Student: The target is a flavodoxin-like domain-containing protein from Spirochaetota.

Target sequence: MKPIVISYSLTGNNAALAKRIASKLQADLVVVAEPKRRTMGTTIADLLLNRSPKVRFVLYDESQYDFALFVGPVWIGHPATPLRRPLKKLVPTIGSYGFATISGGADGPNAKLGMYLRKLVNRDPALLLDLSIAKLLPPGSEISREITSAYRITDAEVEQLAQQVVETLK

Starting minibinder: GTFSINLNKVDDESTADTDRVVREFFRMHDREMKARGRSVVLTEVVDDGTATITLTFATEADVAEADRAFSAFMFEYIRN

Folding the sequences together gives this model.
């Protein structure tokens, strides 16, 4: 298997995860960028209007890969909107894909994420890992969207989560 | 003064979760402002498959508070 890692992150948690996974797999890493800096207003508008924003990513020869691992946030139960165009472009060409996310988890698991991915690209992910910040918090901690959205994962947590993703790929 | 959001009801599977979250904010903020004794009216107008949900306040200060509160509320859903 020759995987490629496709990364998007708003605040950095998922970028750190993607970089560590790519390092452990010795896989190429593609970072999805937005031409304009994302604001709260543009994010809300994309979500309300079901829009796929313009993004930039560089991949010269997708035929050399047989698996694409997408690593990025989940927004209101859906893959983050900047991942929509990369998913739609790359999944048909590469054929097999996975999705791993560091998500907030304050409202429970993202139970419909797999269904939304299937609707988007007409194919189930071969791997789907929802890595919840709520489960990283100490026992007895208050779990709220405010706390989980502000959480910055540590290097030790990044290593632990990346290892979990790599072990699941085996 | 008013604070309003346009909702799209034509494609409810693709936007239903976002619409639900926005409505949650409007109902919550309406209740909070009423509990604080503020003059607020929550209305929704549906026209040709779209809906506009509105909070109407007596003061522009309360409109600005609603705008800031909405941004903070939505931000908690979309970070990471």
């Amino acid at each position: 298997m020759k995987p490629i890692v496709i990364s998007y992150s708003l605040t950095g948690n998922n970028a750190a995860l993607a970089k560590r996974i790519a390092s452990k797999l010795q896989a190429d890493l593609v970072v999805v960028a937005e031409p304009k800096r994302r604001t709260m207003g543009t994010t809300i508008a994309d979500l309300l209007l079901n829009r796929s924003p313009k993004v930039r990513f560089v991949l010269y020869d997708e035929s050399q890969y047989d698996f694409a691992l997408f690593v990025g946030p989940v927004w209101i139960g859906h893959p983050a909107t900047p991942l929509r165009r990369p998913l739609k472009k790359l999944v048909p060409t590469i054929g097999s894909y996975g999705f791993a996310t560091i998500s907030g988890g304050a409202d429970g698991p993202n139970a419909k994420l797999g269904m939304y991915l299937r609707k988007l690209v007409n194919r189930d992910p071969a791997l789907l890992l929802d890595l919840s910040i709520a489960k990283l918090l100490p026992p007895g901690s208050e779990i709220s969207r405010e706390i989980t959205s502000a959480y910055r994962i540590t290097d030790a947590e990044v290593e632990q989560l990346a290892q979990q993703v790599v072990e699941t790929l085996k | 003064g008013t604070f309003s959001i346009n909702l799209n009801k034509v494609d409810d599977e693709s936007t239903a979760d976002t619409d639900r979250v926005v409505r949650e904010f409007f109902r919550m903020h309406d209740r909070e402002m009423k509990a604080r004794g503020r003059s607020v009216v929550l209305t929704e107008v549906v026209d040709d498959g779209t809906a506009t949900i509105t909070l109407t306040f007596a003061t522009e200060a309360d409109v600005a508070e609603a705008d800031r509160a909405f941004s903070a509320f939505m931000f908690e859903y979309i970070r990471n």

Tutor: All structures and binding outcomes here are computed predictions, not experimental measurements.

Student: What is the verdict on F73D in the binder: tighter, looser or the same binding?

Tutor: Looser, by prediction. Phe73, in the binder's second helix, only grazes target Arg145, yet with aspartate the complex cannot be placed reliably. So small a contact hardly explains that; perhaps the ring supports the binder's own fold. The starting design remains the incumbent.

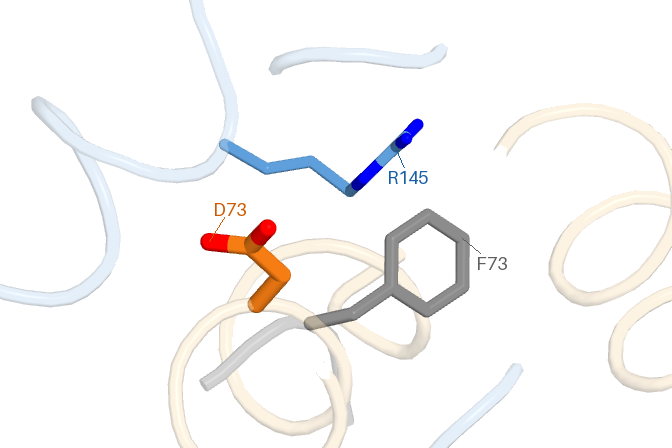
F73D laid onto the earlier design's pose, with the old side chain gray, the new one orange and target Arg145 blue. These views use one predicted model apiece and draw its polar contacts as dashes; the text counts only contacts that most of the models share.

Student: How does E24T alter the interaction?

Tutor: It leaves the predicted interaction essentially unaltered. Glu24, in the binder's first helix, forms a salt bridge with target Arg145, while threonine makes no lasting target contact. The bridge therefore seems dispensable, but with nothing gained, the incumbent stays.

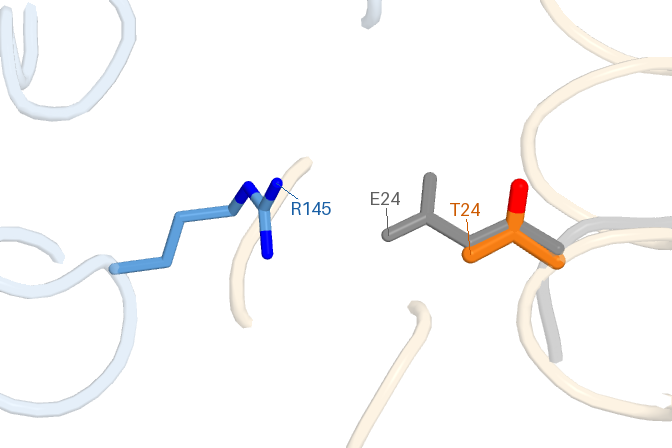
E24T beside target Arg145.

Student: Should D17N be considered a downgrade from the incumbent?

Tutor: No, it is predicted to be a lateral move, and is not kept. Asp17, in the binder's first helix, hydrogen-bonds to target His78 and Tyr116. Asparagine retains the Tyr116 bond, rests against target Ile76 and bonds to its backbone. A negative charge appears unnecessary here.

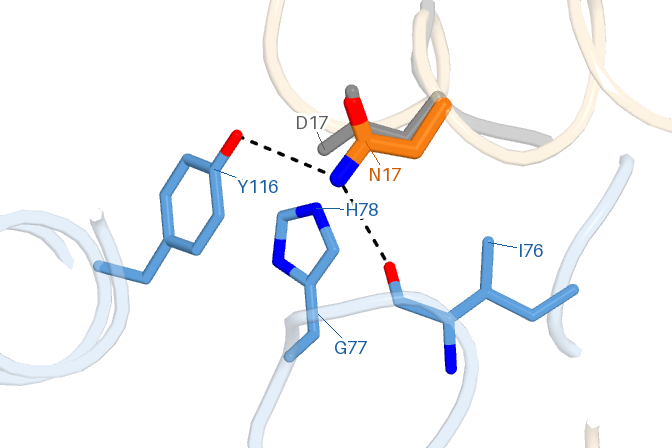
D17N with target Ile76, Gly77, His78 and Tyr116.

Student: How does D17T affect the favorability of binding?

Tutor: The computed favorability goes down, so the binder keeps Asp17. Its bonds to target His78 and Tyr116 give way to an uncertain binding arrangement. Threonine branches close to the backbone, which may suit both the helix and those partners less well.

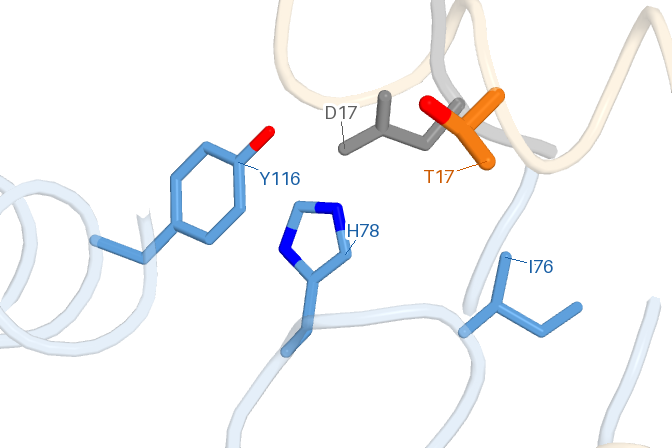
D17T with target Ile76, His78 and Tyr116.

Student: How does R79L change affinity?

Tutor: It is expected to lower it, and the incumbent stands. Arg79, in the binder's C-terminal tail, lies against target Thr11, Ser149 and Ala150 and hydrogen-bonds to the Ser149 backbone. With leucine, no dependable complex emerges. A purely hydrophobic side chain may be a poor match for these largely polar surroundings.

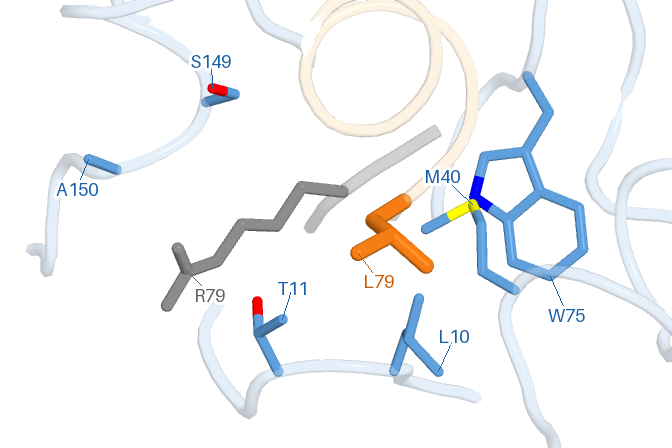
R79L laid onto the earlier design's pose, near target Thr11, Trp75, Ser149 and Ala150.

Student: Is the D17Y design worse at binding than the incumbent?

Tutor: Yes, it is predicted to be worse, and is dropped. Where binder Asp17 bonds to target His78 and Tyr116, tyrosine leaves the docking unresolved. Since asparagine is tolerated, the ring's bulk is a likelier cause than the lost charge.

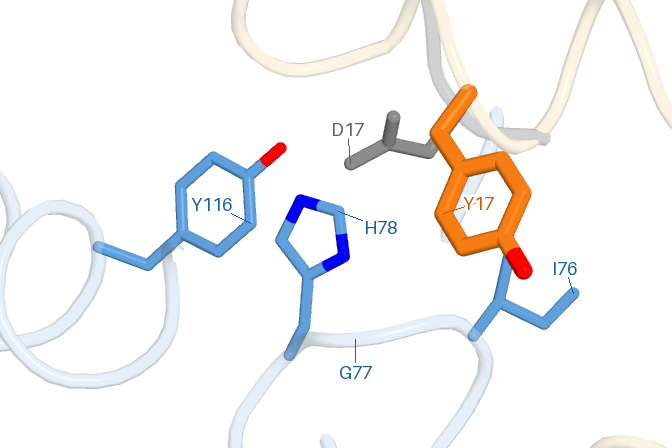
D17Y with target Ile76, Gly77, His78 and Tyr116.

Student: Tighter, looser or the same with F75Y?

Tutor: About the same, as modelled, so the binder keeps Phe75. Either ring at this second-helix position sits against target Met40. Elsewhere, binder Asp17 gains a salt bridge to target Lys112 and binder Arg79 loses its bond to target Ser149. The added hydroxyl seems tolerated without net benefit.

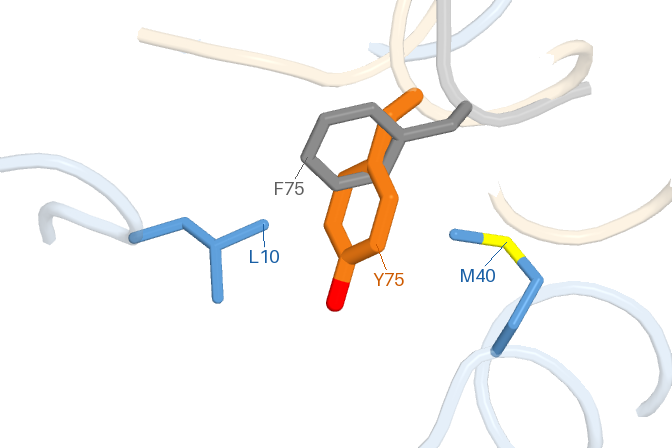
F75Y beside target Leu10 and Met40.

Student: What does the E76L substitution do to the interaction?

Tutor: The predicted interaction is enhanced, and this design becomes the incumbent. Glu76, in the binder's second helix, presses against target Arg145 and Glu146, bringing two negative charges close together. Leucine touches both residues without that repulsion, which plausibly explains the gain. In the binder's tail, the backbone hydrogen bond to target Trp75 also shifts from Ile78 to Arg79.

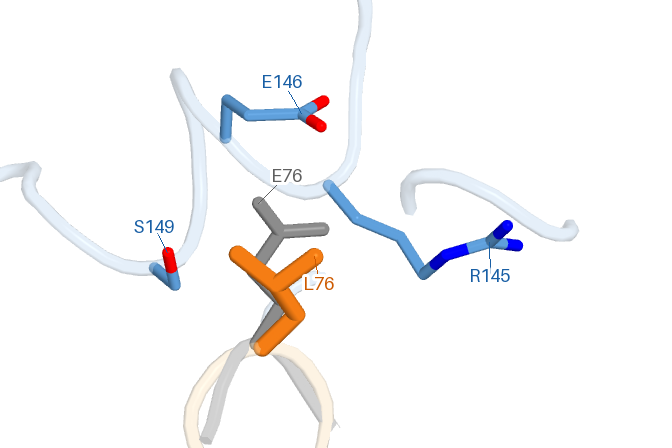
E76L with target Arg145, Glu146 and Ser149.

Student: Does V21W count as a downgrade?

Tutor: Yes, a large predicted downgrade, so it is discarded. Val21, in the binder's first helix, nestles against target Ile76. With tryptophan, the binder finds no convincing placement, suggesting too little room for so large a ring.

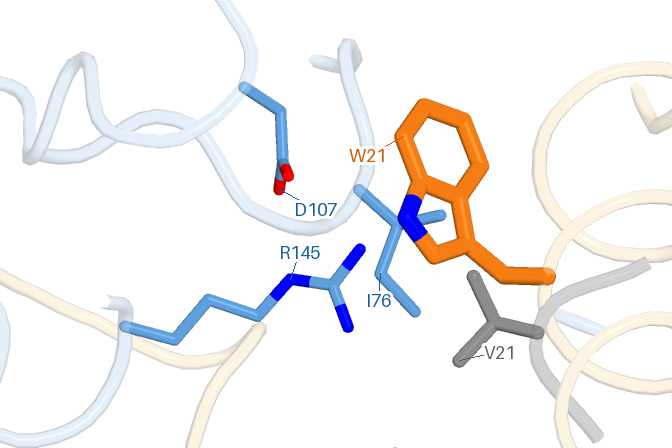
V21W with target Ile76, Asp107 and Arg145.

Student: What happens to the favorability of binding with R79N?

Tutor: It goes up greatly in the prediction, and R79N joins E76L in the incumbent. Both arginine and asparagine make a backbone hydrogen bond to target Trp75 and touch target Ser149, so their own contacts do not explain the gain. Nearby, binder Phe75 now reaches target Thr11 and Ser149, while binder Ile78 trades target Thr43 and Leu47 for Ile44. A compact polar residue may let the tail settle better, which would also fit leucine's poor showing.

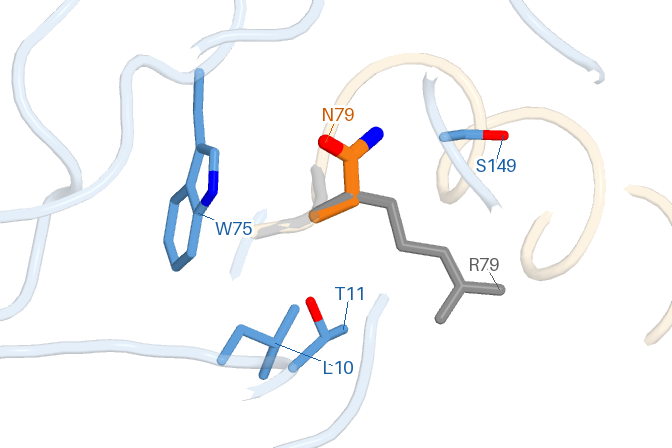
R79N with target Leu10, Thr11, Trp75 and Ser149.

Student: How does L76I change affinity?

Tutor: It probably lowers it, according to the prediction, so the binder keeps Leu76. Both isomers contact target Arg145 and Glu146, but with isoleucine, binder Asn79 and Asn80 lose their backbone bonds to target Trp75 and Ser9, respectively, and Asn80 finds new partners. Branching near the backbone at the helix's end may displace the tail.

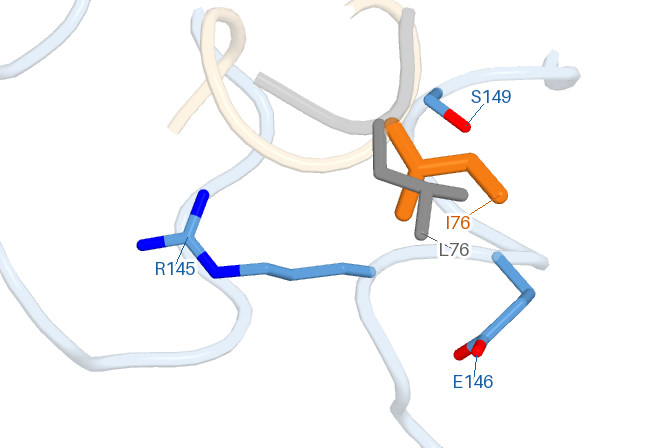
L76I with target Arg145, Glu146 and Ser149.

Student: Does the D19R design bind worse than the incumbent?

Tutor: No, it is predicted to bind better, and the substitution is carried forward. At this first-helix position, aspartate and arginine alike only brush target Leu48. Binder Asn8 gains a hydrogen bond to that residue's backbone, while binder Leu7 and Ser14 lose contacts with target Leu48 and Asn50, respectively. The contacts offer no clear explanation; the effect may be indirect.

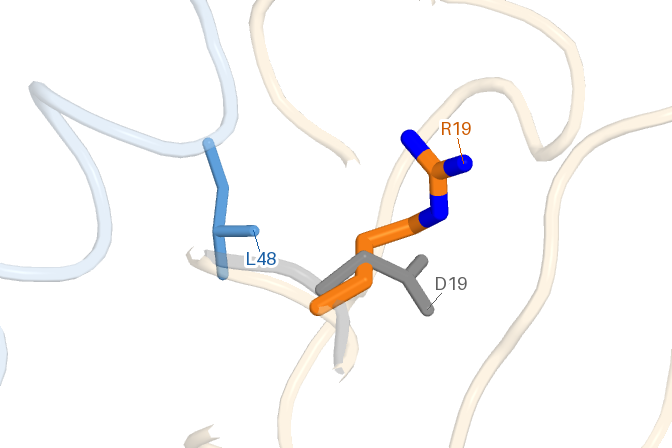
D19R beside target Leu48.

Student: How does D12Y alter the interaction?

Tutor: The modelled interaction is sharply diminished, and the incumbent holds. Asp12, in a binder loop, hydrogen-bonds to target Asn50, whereas tyrosine yields no trustworthy bound structure. The small acidic residue may both supply that bond and shape the turn into the first helix.

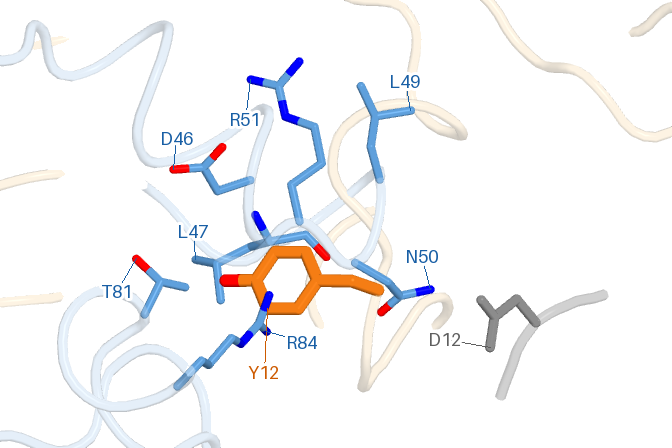
D12Y laid onto the earlier design's pose, near target Asp46, Asn50, Arg51 and Arg84.

Student: Is S14H a step down from the incumbent?

Tutor: Yes, a large one by prediction, so it is not adopted. Ser14, early in the binder's first helix, makes a backbone hydrogen bond to target His78. Histidine instead bonds to target Asn50 and leans on Asn50 and His78. Despite some new contacts elsewhere, binder Val21 and Tyr77 both lose their packing against target Ile76. The larger side chain may lever the helices out of position.

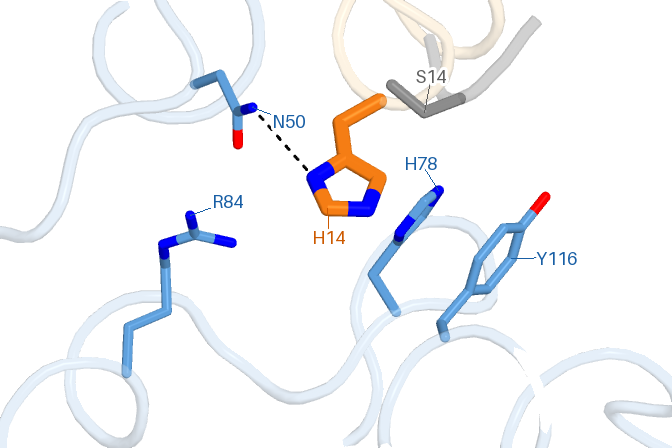
S14H with target Asn50, His78, Arg84 and Tyr116.

Student: How is the favorability of binding affected by D17E?

Tutor: It is computed to be essentially unaffected, so the incumbent stays. Binder Asp17 now forms a salt bridge with target Lys112; glutamate rests against target Ile76 instead. As with asparagine, one contact seems able to replace another.

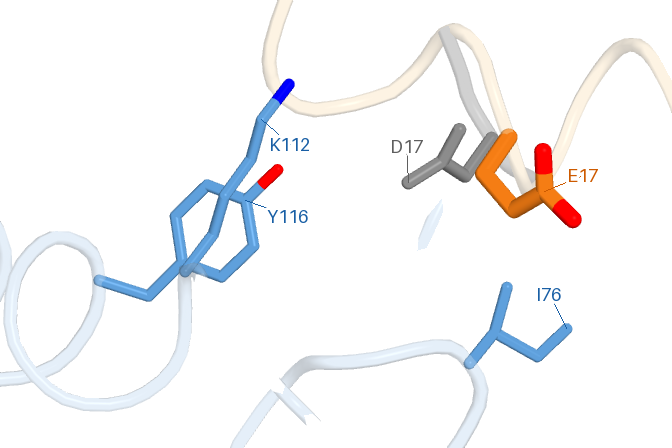
D17E with target Ile76, Lys112 and Tyr116.

Student: Which design is best overall?

Tutor: The one carrying E76L, R79N and D19R. It is predicted to bind far better than the start, with a confidently modelled interface.

Final sequence: GTFSINLNKVDDESTADTRRVVREFFRMHDREMKARGRSVVLTEVVDDGTATITLTFATEADVAEADRAFSAFMFLYINN

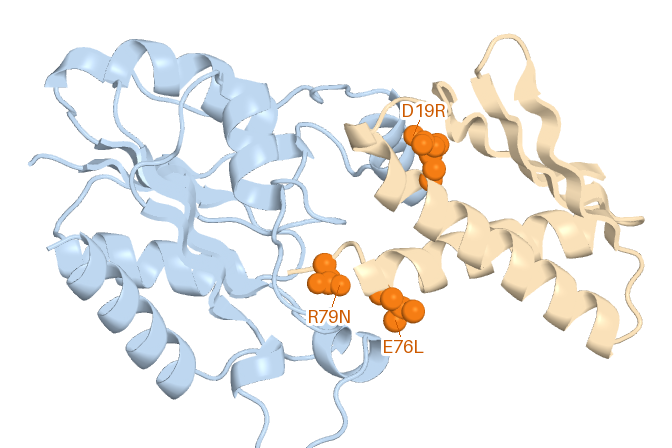
The whole final complex, with the target pale blue, the binder pale orange and the side chains that differ from the start as orange spheres.

Student: What does this target want from a binder?

Tutor: The predictions favor a hydrophobic center with polar anchors. In the binder's first helix, compact Thr18 and Val21 cover target Ile76, and Thr15 and Thr18 meet target Leu48. The binder's larger nonpolar Phe70, Met74, Phe75 and Ile78 together cover target Met40, Ile44 and Trp75. Binder Tyr77 adds a ring against target Ile76 and a hydrogen bond to target Arg145.

At binder position 76, leucine is favored over isoleucine or a negative charge beside target Glu146. Asparagine is preferred at binder position 79, and binder Asn80 ties the tail to target Ser9, Thr11, Asn13 and Asn14. Elsewhere on the binder, the predictions favor small polar Asp12 and Ser14, aspartate, asparagine or glutamate at 17, and, for less clear reasons, Arg19 and Phe73.

They argue against bulky rings at binder positions 12, 14, 17 and 21, threonine at 17, aspartate at 73 and leucine at 79.